Researcher: The target is chorismate mutase from Rhodobacterales: MASKWKSATTPTHCSNQKDGPLTDHVTRAADILKGHRESIDRLDAILVYTLGERFKHTQAVGKLKAEHDLPPSDPAREANQIARLEDLASRADLDPEFAKNFLNFIITEVIHHHKKHQE

The starting design is a 71-residue minibinder: SRRYEIYLEAMRRAYELAFEFARSALREAEEEEEDGGGDDDSSASAIARALLTLTFLVDLIDFVFDYYFFS

A model of the two together, with the target as the first chain:
Amino acid sequence: MASKWKSATTPTHCSNQKDGPLTDHVTRAADILKGHRESIDRLDAILVYTLGERFKHTQAVGKLKAEHDLPPSDPAREANQIARLEDLASRADLDPEFAKNFLNFIITEVIHHHKKHQE
Amino acid sequence: SRRYEIYLEAMRRAYELAFEFARSALREAEEEEEDGGGDDDSSASAIARALLTLTFLVDLIDFVFDYYFFS
């Protein structure tokens, strides 16, 4: 049988604590802050899981294209992807210099890996 | 084949960098509370911008890798 030792509060006459109302208020604020931080940690885990699932599908699409020698996306799809990227960058207020540096990093990695294993 | 496996490794690293950047931006949004002190729209807006940034980076990775792998 389960034990329920979630202790009840002590009698109220234990009011000789230093700064009782202020100390009690600080303790509750700390508990609330801890709750928010735990929620943020859970959101981080959800993001990692979601990115992992997204990557699995991107891999599957890439495999299909490689196995079936599928053409690259058509011009209409590319235009939609570019428009989506522009919209996301604008709504995120993304620093253009950071975006350029990130793009250059991706291109460099692709070229480096492509070059390293072409032979 | 091996060429595709190598592209996947580079792509995986790019995804990890995008996540780290977004996580850092989320932490900055959380730290902004010491300055403002409100559960106002600016804090929620900063979180939304961090998530939009992550979506942008991942979509960019997908677009660039697809372009270079299949061109």

Where do they meet?

Modeller: The binder's two helices lie against a mostly helical site. Helix 1 runs along target Leu51, Phe55 and Gln59, while helix 2 covers Leu85, Leu88, Phe98 and Phe102. Target Arg54 and Arg84 add positive charge to this largely hydrophobic surface. All structures and changes in binding here are computed, not measured.

Researcher: Binder Tyr7, on helix 1, grazes target His114, and Phe65, on helix 2, rests on target Ile106 and Val110. Does Y7W with F65I improve binding?

Modeller: Yes, predicted binding improves, making this the current lead. Trp7 lies against target Thr58, Gln59 and Gly62, while Ile65 keeps Ile106. The broad indole probably covers that helix better, though either replacement could contribute.

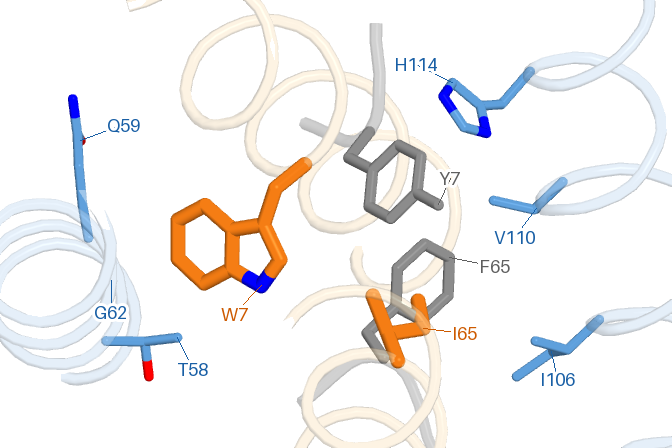
Y7W and F65I near target Thr58, Gln59, Gly62, Ile106, Val110 and His114, with old side chains gray, new ones orange and target residues blue. Here and below, any dashes link polar atoms that lie close in one sampled model; the text follows the consensus of the predictions, so the two can differ.

Researcher: Binder Leu57 touches target Phe98 and Phe102, and Asp59 forms salt bridges with target Arg54 and Arg84. Is binding worse or better with L57E and D59S?

Modeller: Far worse in the prediction, with no reliable placement of the binder. Putting a charge against aromatic rings and removing salt bridges could both be costly.

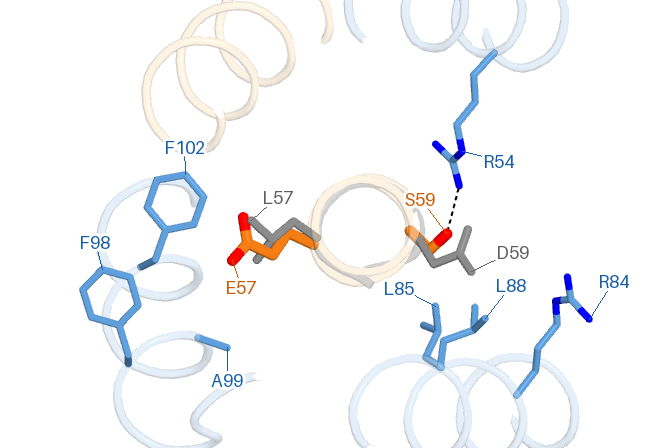
D59S and L57E near target Arg54, Arg84, Phe98 and Phe102.

Researcher: Binder Ile6 touches target His114, and Asp59 pairs with both arginines. Do I6E and D59E make the binder stickier?

Modeller: No, it is modelled as about equally sticky, so the current lead stays. Glu6 still touches His114. Glu59 keeps target Arg84 and exchanges Arg54 for packing against Leu88, suggesting that a longer acid is tolerated.

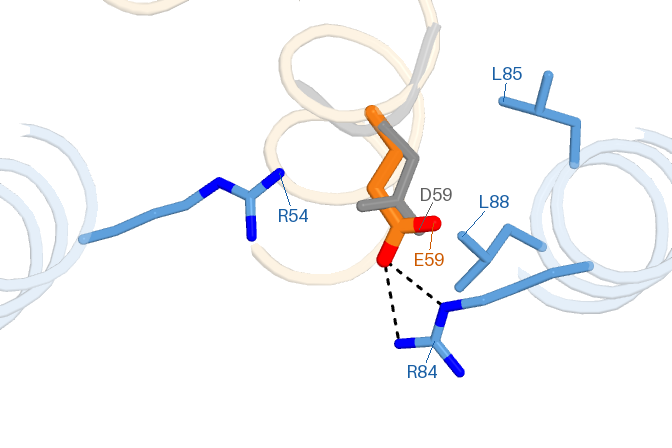
D59E near target Arg54, Arg84, Leu85 and Leu88.

Researcher: Binder Leu8 sits on target Phe55 and Gln59, while Tyr67 skims target Pro72 and Glu78. Does the L8A, Y67L variant improve on the current lead?

Modeller: No, predicted binding declines. Ala8 hardly reaches its partners, Leu67 only brushes Glu78, and binder Tyr4 loses a hydrogen bond to Gln59. Lost packing at position 8 is a plausible cause.

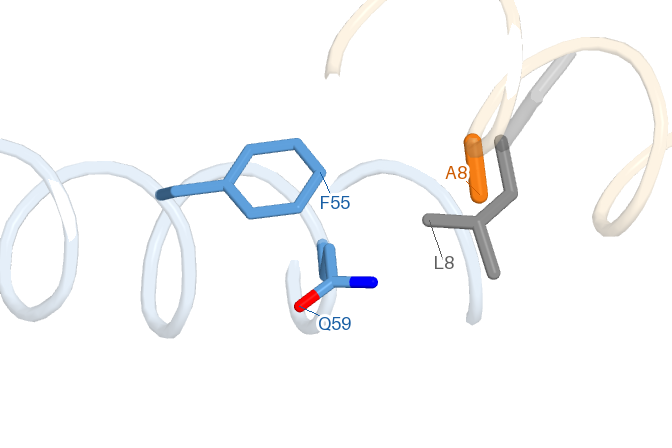
L8A near target Phe55 and Gln59.

Researcher: Binder Tyr15 hydrogen-bonds to target Arg54 and Thr58 and leans on Phe55. Binder Phe70 touches target Lys65 and Ala66. Worse or better with Y15R and F70Q?

Modeller: Much worse, as computed, and no dependable arrangement emerges. Arginine may repel target Arg54, and both replacements remove aromatic packing.

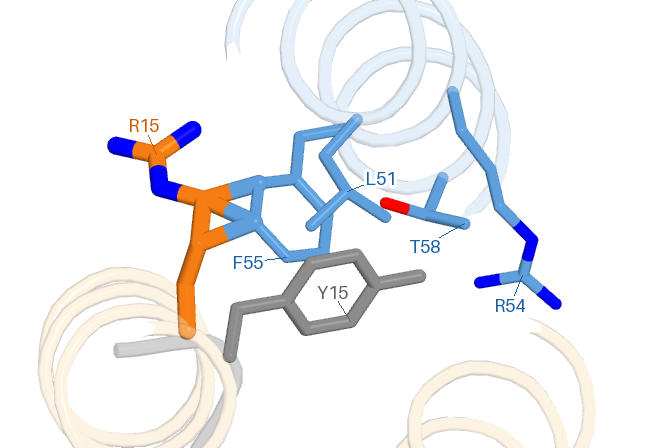
Y15R near target Leu51, Arg54, Phe55 and Thr58.

Researcher: Binder Val58 meets target Arg54 through packing and a backbone hydrogen bond. Is the binder stickier with V58I plus F70Q, which again removes the ring beside target Lys65 and Ala66?

Modeller: No, it is predicted to be less sticky. Ile58 adds target Leu51 but loses the hydrogen bond, and Gln70 shifts to target Pro72. Losing the ring's packing may outweigh the added contact.

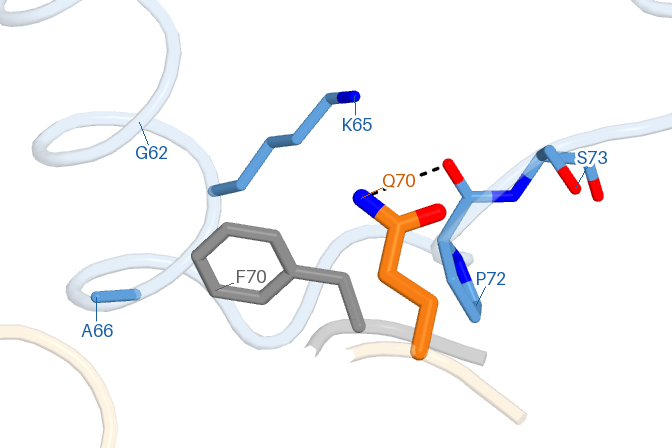
F70Q near target Gly62, Lys65, Ala66 and Pro72.

Researcher: Binder Phe19 covers target Leu47, Val48 and Leu51, the last shared with binder Leu54. Do F19I and L54M improve binding?

Modeller: No, modelled binding declines. Ile19 retains only Leu51, while Met54 reaches Leu47 and Leu51. Methionine apparently cannot make up for the ring's coverage.

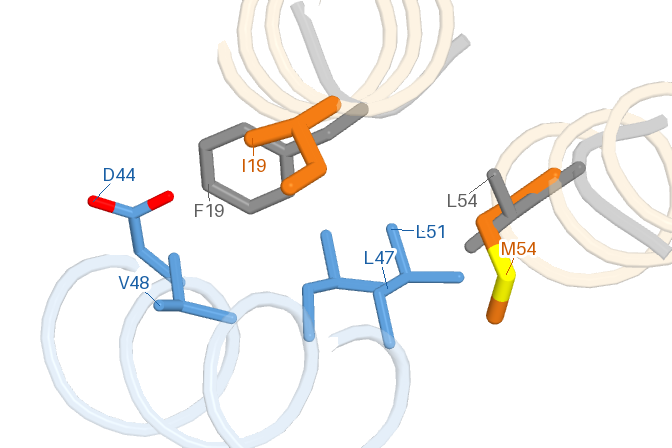
F19I and L54M near target Leu47, Val48 and Leu51.

Researcher: Binder Glu30 hydrogen-bonds to target His36 and touches Ile40. Binder Leu57 sits against target Phe98 and Phe102. Is binding worse or better with E30I and L57M?

Modeller: Better, by prediction, and both enter the current lead. Ile30 keeps Ile40 without the hydrogen bond, Met57 keeps both rings, and binder Leu60 gains target Phe102 and Ile106. Flexible methionine may help helix 2 settle, while isoleucine suits a nonpolar partner, but their effects cannot be separated.

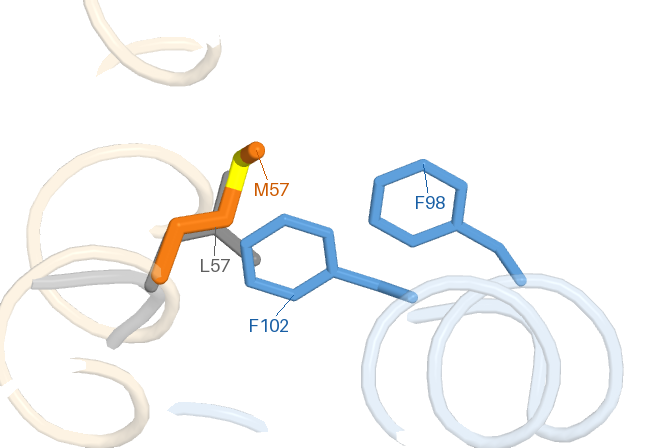
L57M near target Phe98 and Phe102.

Researcher: Binder Met57 now meets those rings, and Val64 touches target Leu103 and Ile106. Do M57W and V64I make it stickier?

Modeller: No, it is expected to be far less sticky. Trp57 leaves Phe98 for target Ala99 and Leu103, and Ile64 moves to target Ile107. Binder Leu60 and Ile61 both lose Phe102, suggesting that the added bulk disrupts neighbouring packing.

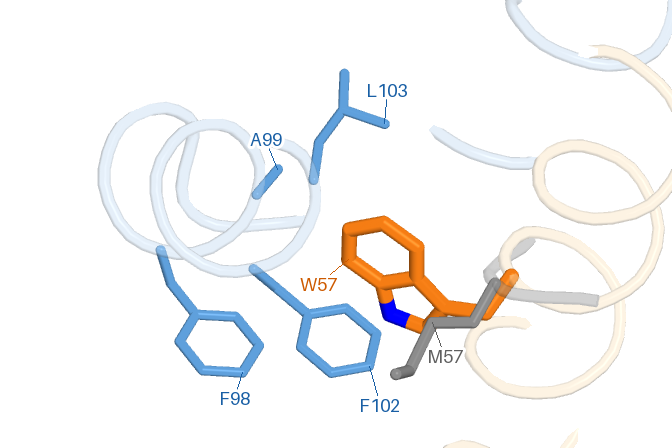
M57W near target Phe98, Ala99, Phe102 and Leu103.

Researcher: Binder Trp7 lies on target Thr58, Gln59 and Gly62, and Leu52 on target Arg91 and Ala92. Do W7Y and L52A improve on the current lead?

Modeller: No, computed binding declines. Ala52 keeps both partners, but Tyr7 leaves its patch for target Val110. That fits a preference for tryptophan, although the smaller alanine may also cost something.

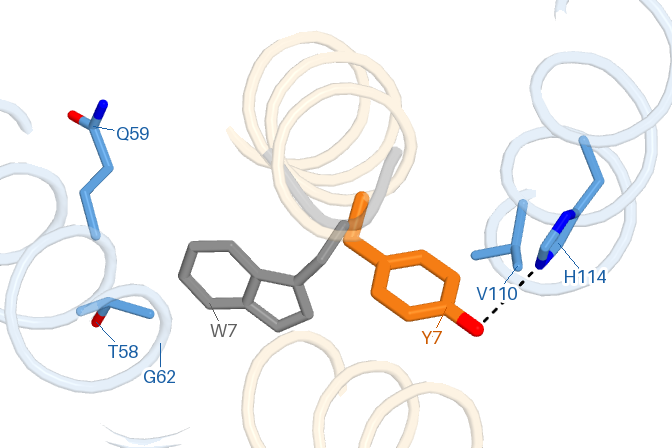
W7Y near target Thr58, Gln59, Gly62 and Val110.

Researcher: With binder Leu52 on target Arg91 and Ala92, and Met57 on target Phe98 and Phe102, is binding worse or better after L52V and M57L?

Modeller: The prediction is far worse. Val52 adds target Leu88, but Leu57 lacks the Phe98 contact, and binder Arg49 and Thr53 lose target Ala92 and Leu94. Leucine served at 57 earlier, so valine, which branches near the backbone and favors helices less, may be partly responsible.

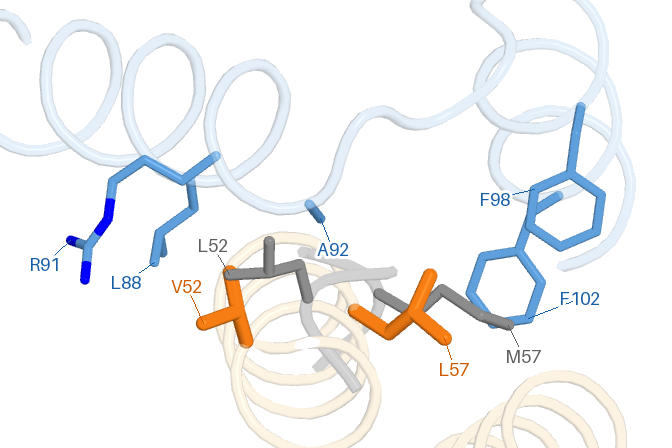
L52V and M57L near target Leu88, Arg91, Ala92, Phe98 and Phe102.

Researcher: Binder Leu52 has those same partners, while Tyr68 has no consistent one. Do L52W and Y68L make it stickier?

Modeller: No, about equally sticky in the model, and neither is kept. Trp52 adds target Leu88 and Leu68 finds target Val110. There seems to be room for bulk at 52, but the extra contacts bring no evident benefit.

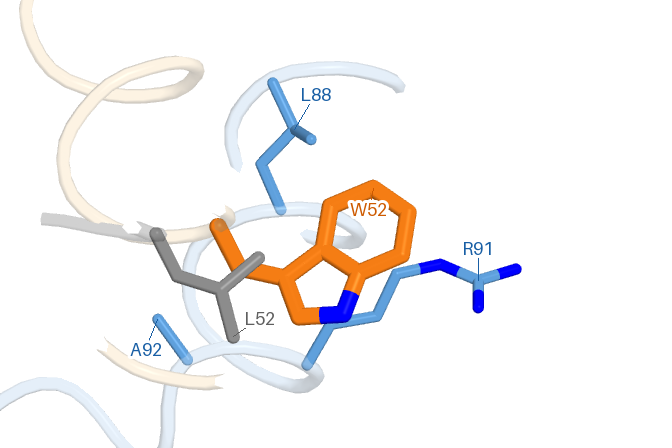
L52W near target Leu88, Arg91 and Ala92.

Researcher: Binder Tyr15 hydrogen-bonds to target Arg54 and touches Phe55, while Phe70 covers target Gly62, Lys65 and Ala66. Does Y15A with F70Y improve binding?

Modeller: No, predicted binding falls sharply, leaving the binder's position uncertain. Alanine removes both ring and hydroxyl, a likely cost, though Tyr70 may contribute.

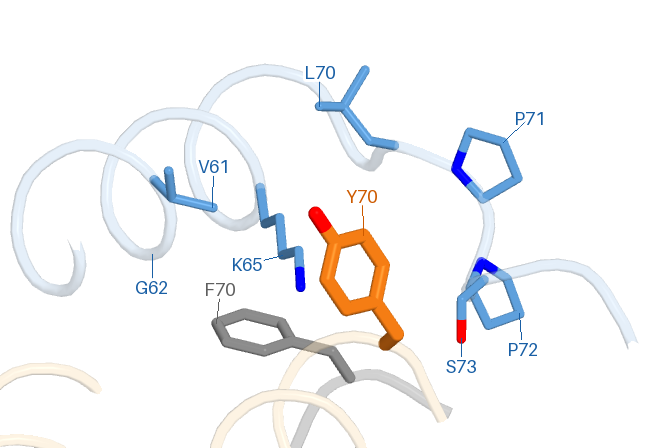
F70Y, with the variant laid onto the earlier design's pose, near target Gly62, Lys65, Leu70 and Pro72.

Researcher: Binder Leu17 touches target Phe105, and Val58 has its packing and backbone bond with target Arg54. Worse or better with L17V and V58L?

Modeller: Better, as modelled, and both join the current lead. Val17 keeps Phe105, Leu58 touches Arg54 without the hydrogen bond, and binder Thr53 gains target Phe98. These small shifts do not clearly explain the gain.

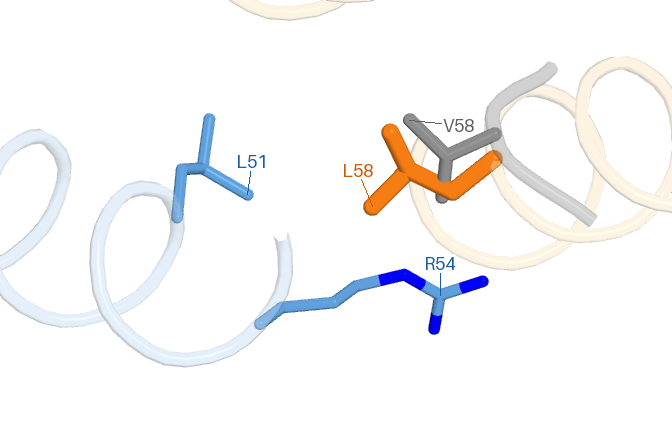
V58L near target Leu51 and Arg54.

Researcher: Binder Tyr4 hydrogen-bonds to target Gln59 and lies over Gly62 and Lys63. Binder Ile65 touches target Ile106 and Val110. Do Y4N and I65T make it stickier?

Modeller: No, far less sticky by prediction. Asn4 only grazes target Ala66, and Thr65 has no lasting contact. Smaller polar side chains probably leave both patches poorly covered.

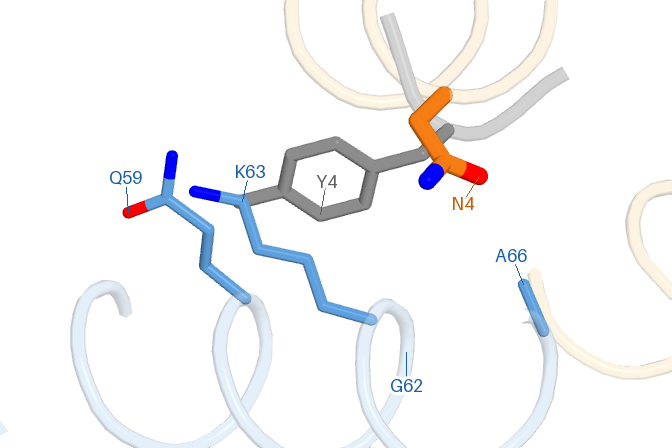
Y4N near target Gln59, Gly62, Lys63 and Ala66.

Researcher: Binder Arg12 brushes target Phe55, and Leu54 rests on target Leu51. Do R12E and L54F improve on the current lead?

Modeller: No, predicted binding is on a par, so neither is kept. Glu12 settles against Phe55, and Phe54 switches to target Leu47. Both positions may be tolerant, or the effects may cancel.

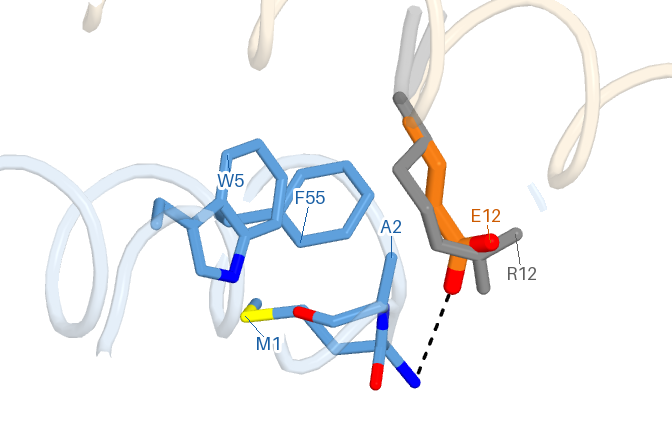
R12E near target Met1, Ala2, Trp5 and Phe55.

Researcher: Binder Phe56 nestles among target Leu85, Leu88, Ala89, Leu94 and Ala99, while Phe69 skims target Val110. Is binding worse or better with F56L and F69H?

Modeller: Computed binding is much worse. His69 rests on Val110, but Leu56 misses Leu94 and Ala99. Leucine probably underfills this hydrophobic pocket.

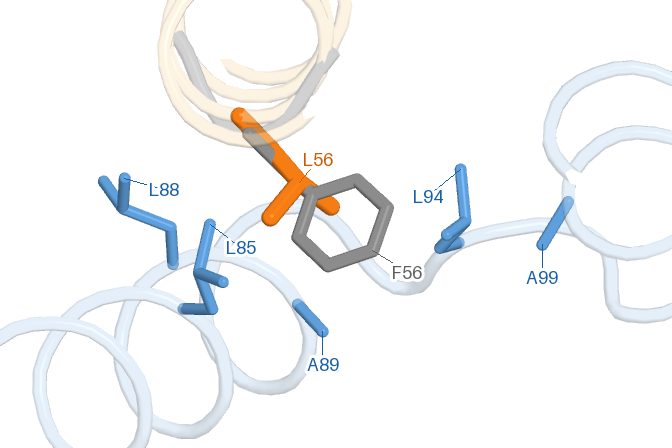
F56L near target Leu85, Leu88, Ala89, Leu94 and Ala99.

Researcher: Binder Asp59 bridges target Arg54 and Arg84, and Phe69 lightly touches target Val110. Do D59L and F69H make it stickier?

Modeller: No, it is modelled as less sticky. Leu59 lies against target Arg84, Leu85 and Leu88, while His69 grazes target Val110 and His114. Nonpolar packing seemingly does not repay the lost salt bridges.

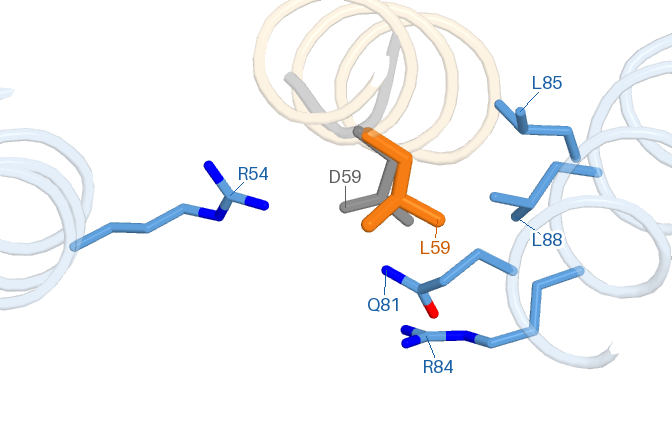
D59L near target Arg54, Arg84, Leu85 and Leu88.

Researcher: Binder Tyr15 hydrogen-bonds to target Arg54 and Thr58 beside Phe55, and Phe70 covers target Gly62, Lys65 and Ala66. Do Y15F and F70Y improve binding?

Modeller: No, predicted binding declines. Phe15 keeps only Phe55, and Tyr70 holds no stable contact, so both hydroxyl changes may matter. The drop is milder than with Y15A and F70Y on an earlier lead, suggesting that the ring at 15 has value of its own.

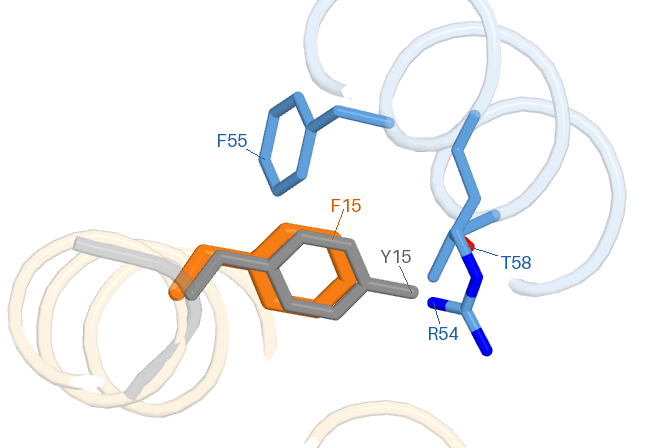
Y15F near target Arg54, Phe55 and Thr58.

Researcher: Which design is best overall?

Modeller: The one carrying Y7W, L17V, E30I, L57M, V58L and F65I, predicted to bind far better than the start, with a confidently modelled interface: SRRYEIWLEAMRRAYEVAFEFARSALREAIEEEEDGGGDDDSSASAIARALLTLTFMLDLIDFVIDYYFFS

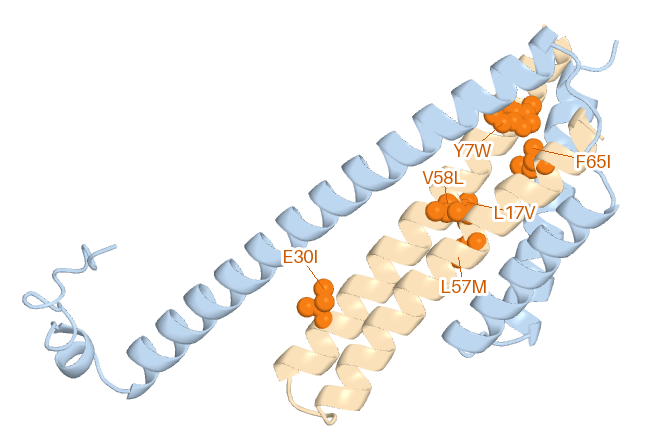
The final complex, with the target pale blue, the binder pale orange and side chains that differ from the start as orange spheres.

Researcher: What does this target want from a binder?

Modeller: Replacements come in pairs, so individual preferences are inferred. On binder helix 1, the predictions favor aromatic coverage: Tyr4 and Trp7 around target Gln59 and Gly62, Tyr15 bonding to target Arg54 and Thr58, and Phe19 over target Leu47 and Leu51. Binder Leu8 supports these by covering target Phe55.

On helix 2, they favor Phe56 in the hydrophobic pocket, flexible Met57 against target Phe98 and Phe102, leucine at 58, and an acid at 59 facing the target's arginines. Nonpolar Ile65 suits target Ile106, and Phe70 suits the surface at target Lys65 and Ala66.

Binder positions 6, 12 and 68 appear more forgiving. The predictions disfavor shrinking the main aromatic side chains, placing charge or great bulk at 57, removing the acid at 59, or adding polarity at 65 or 70.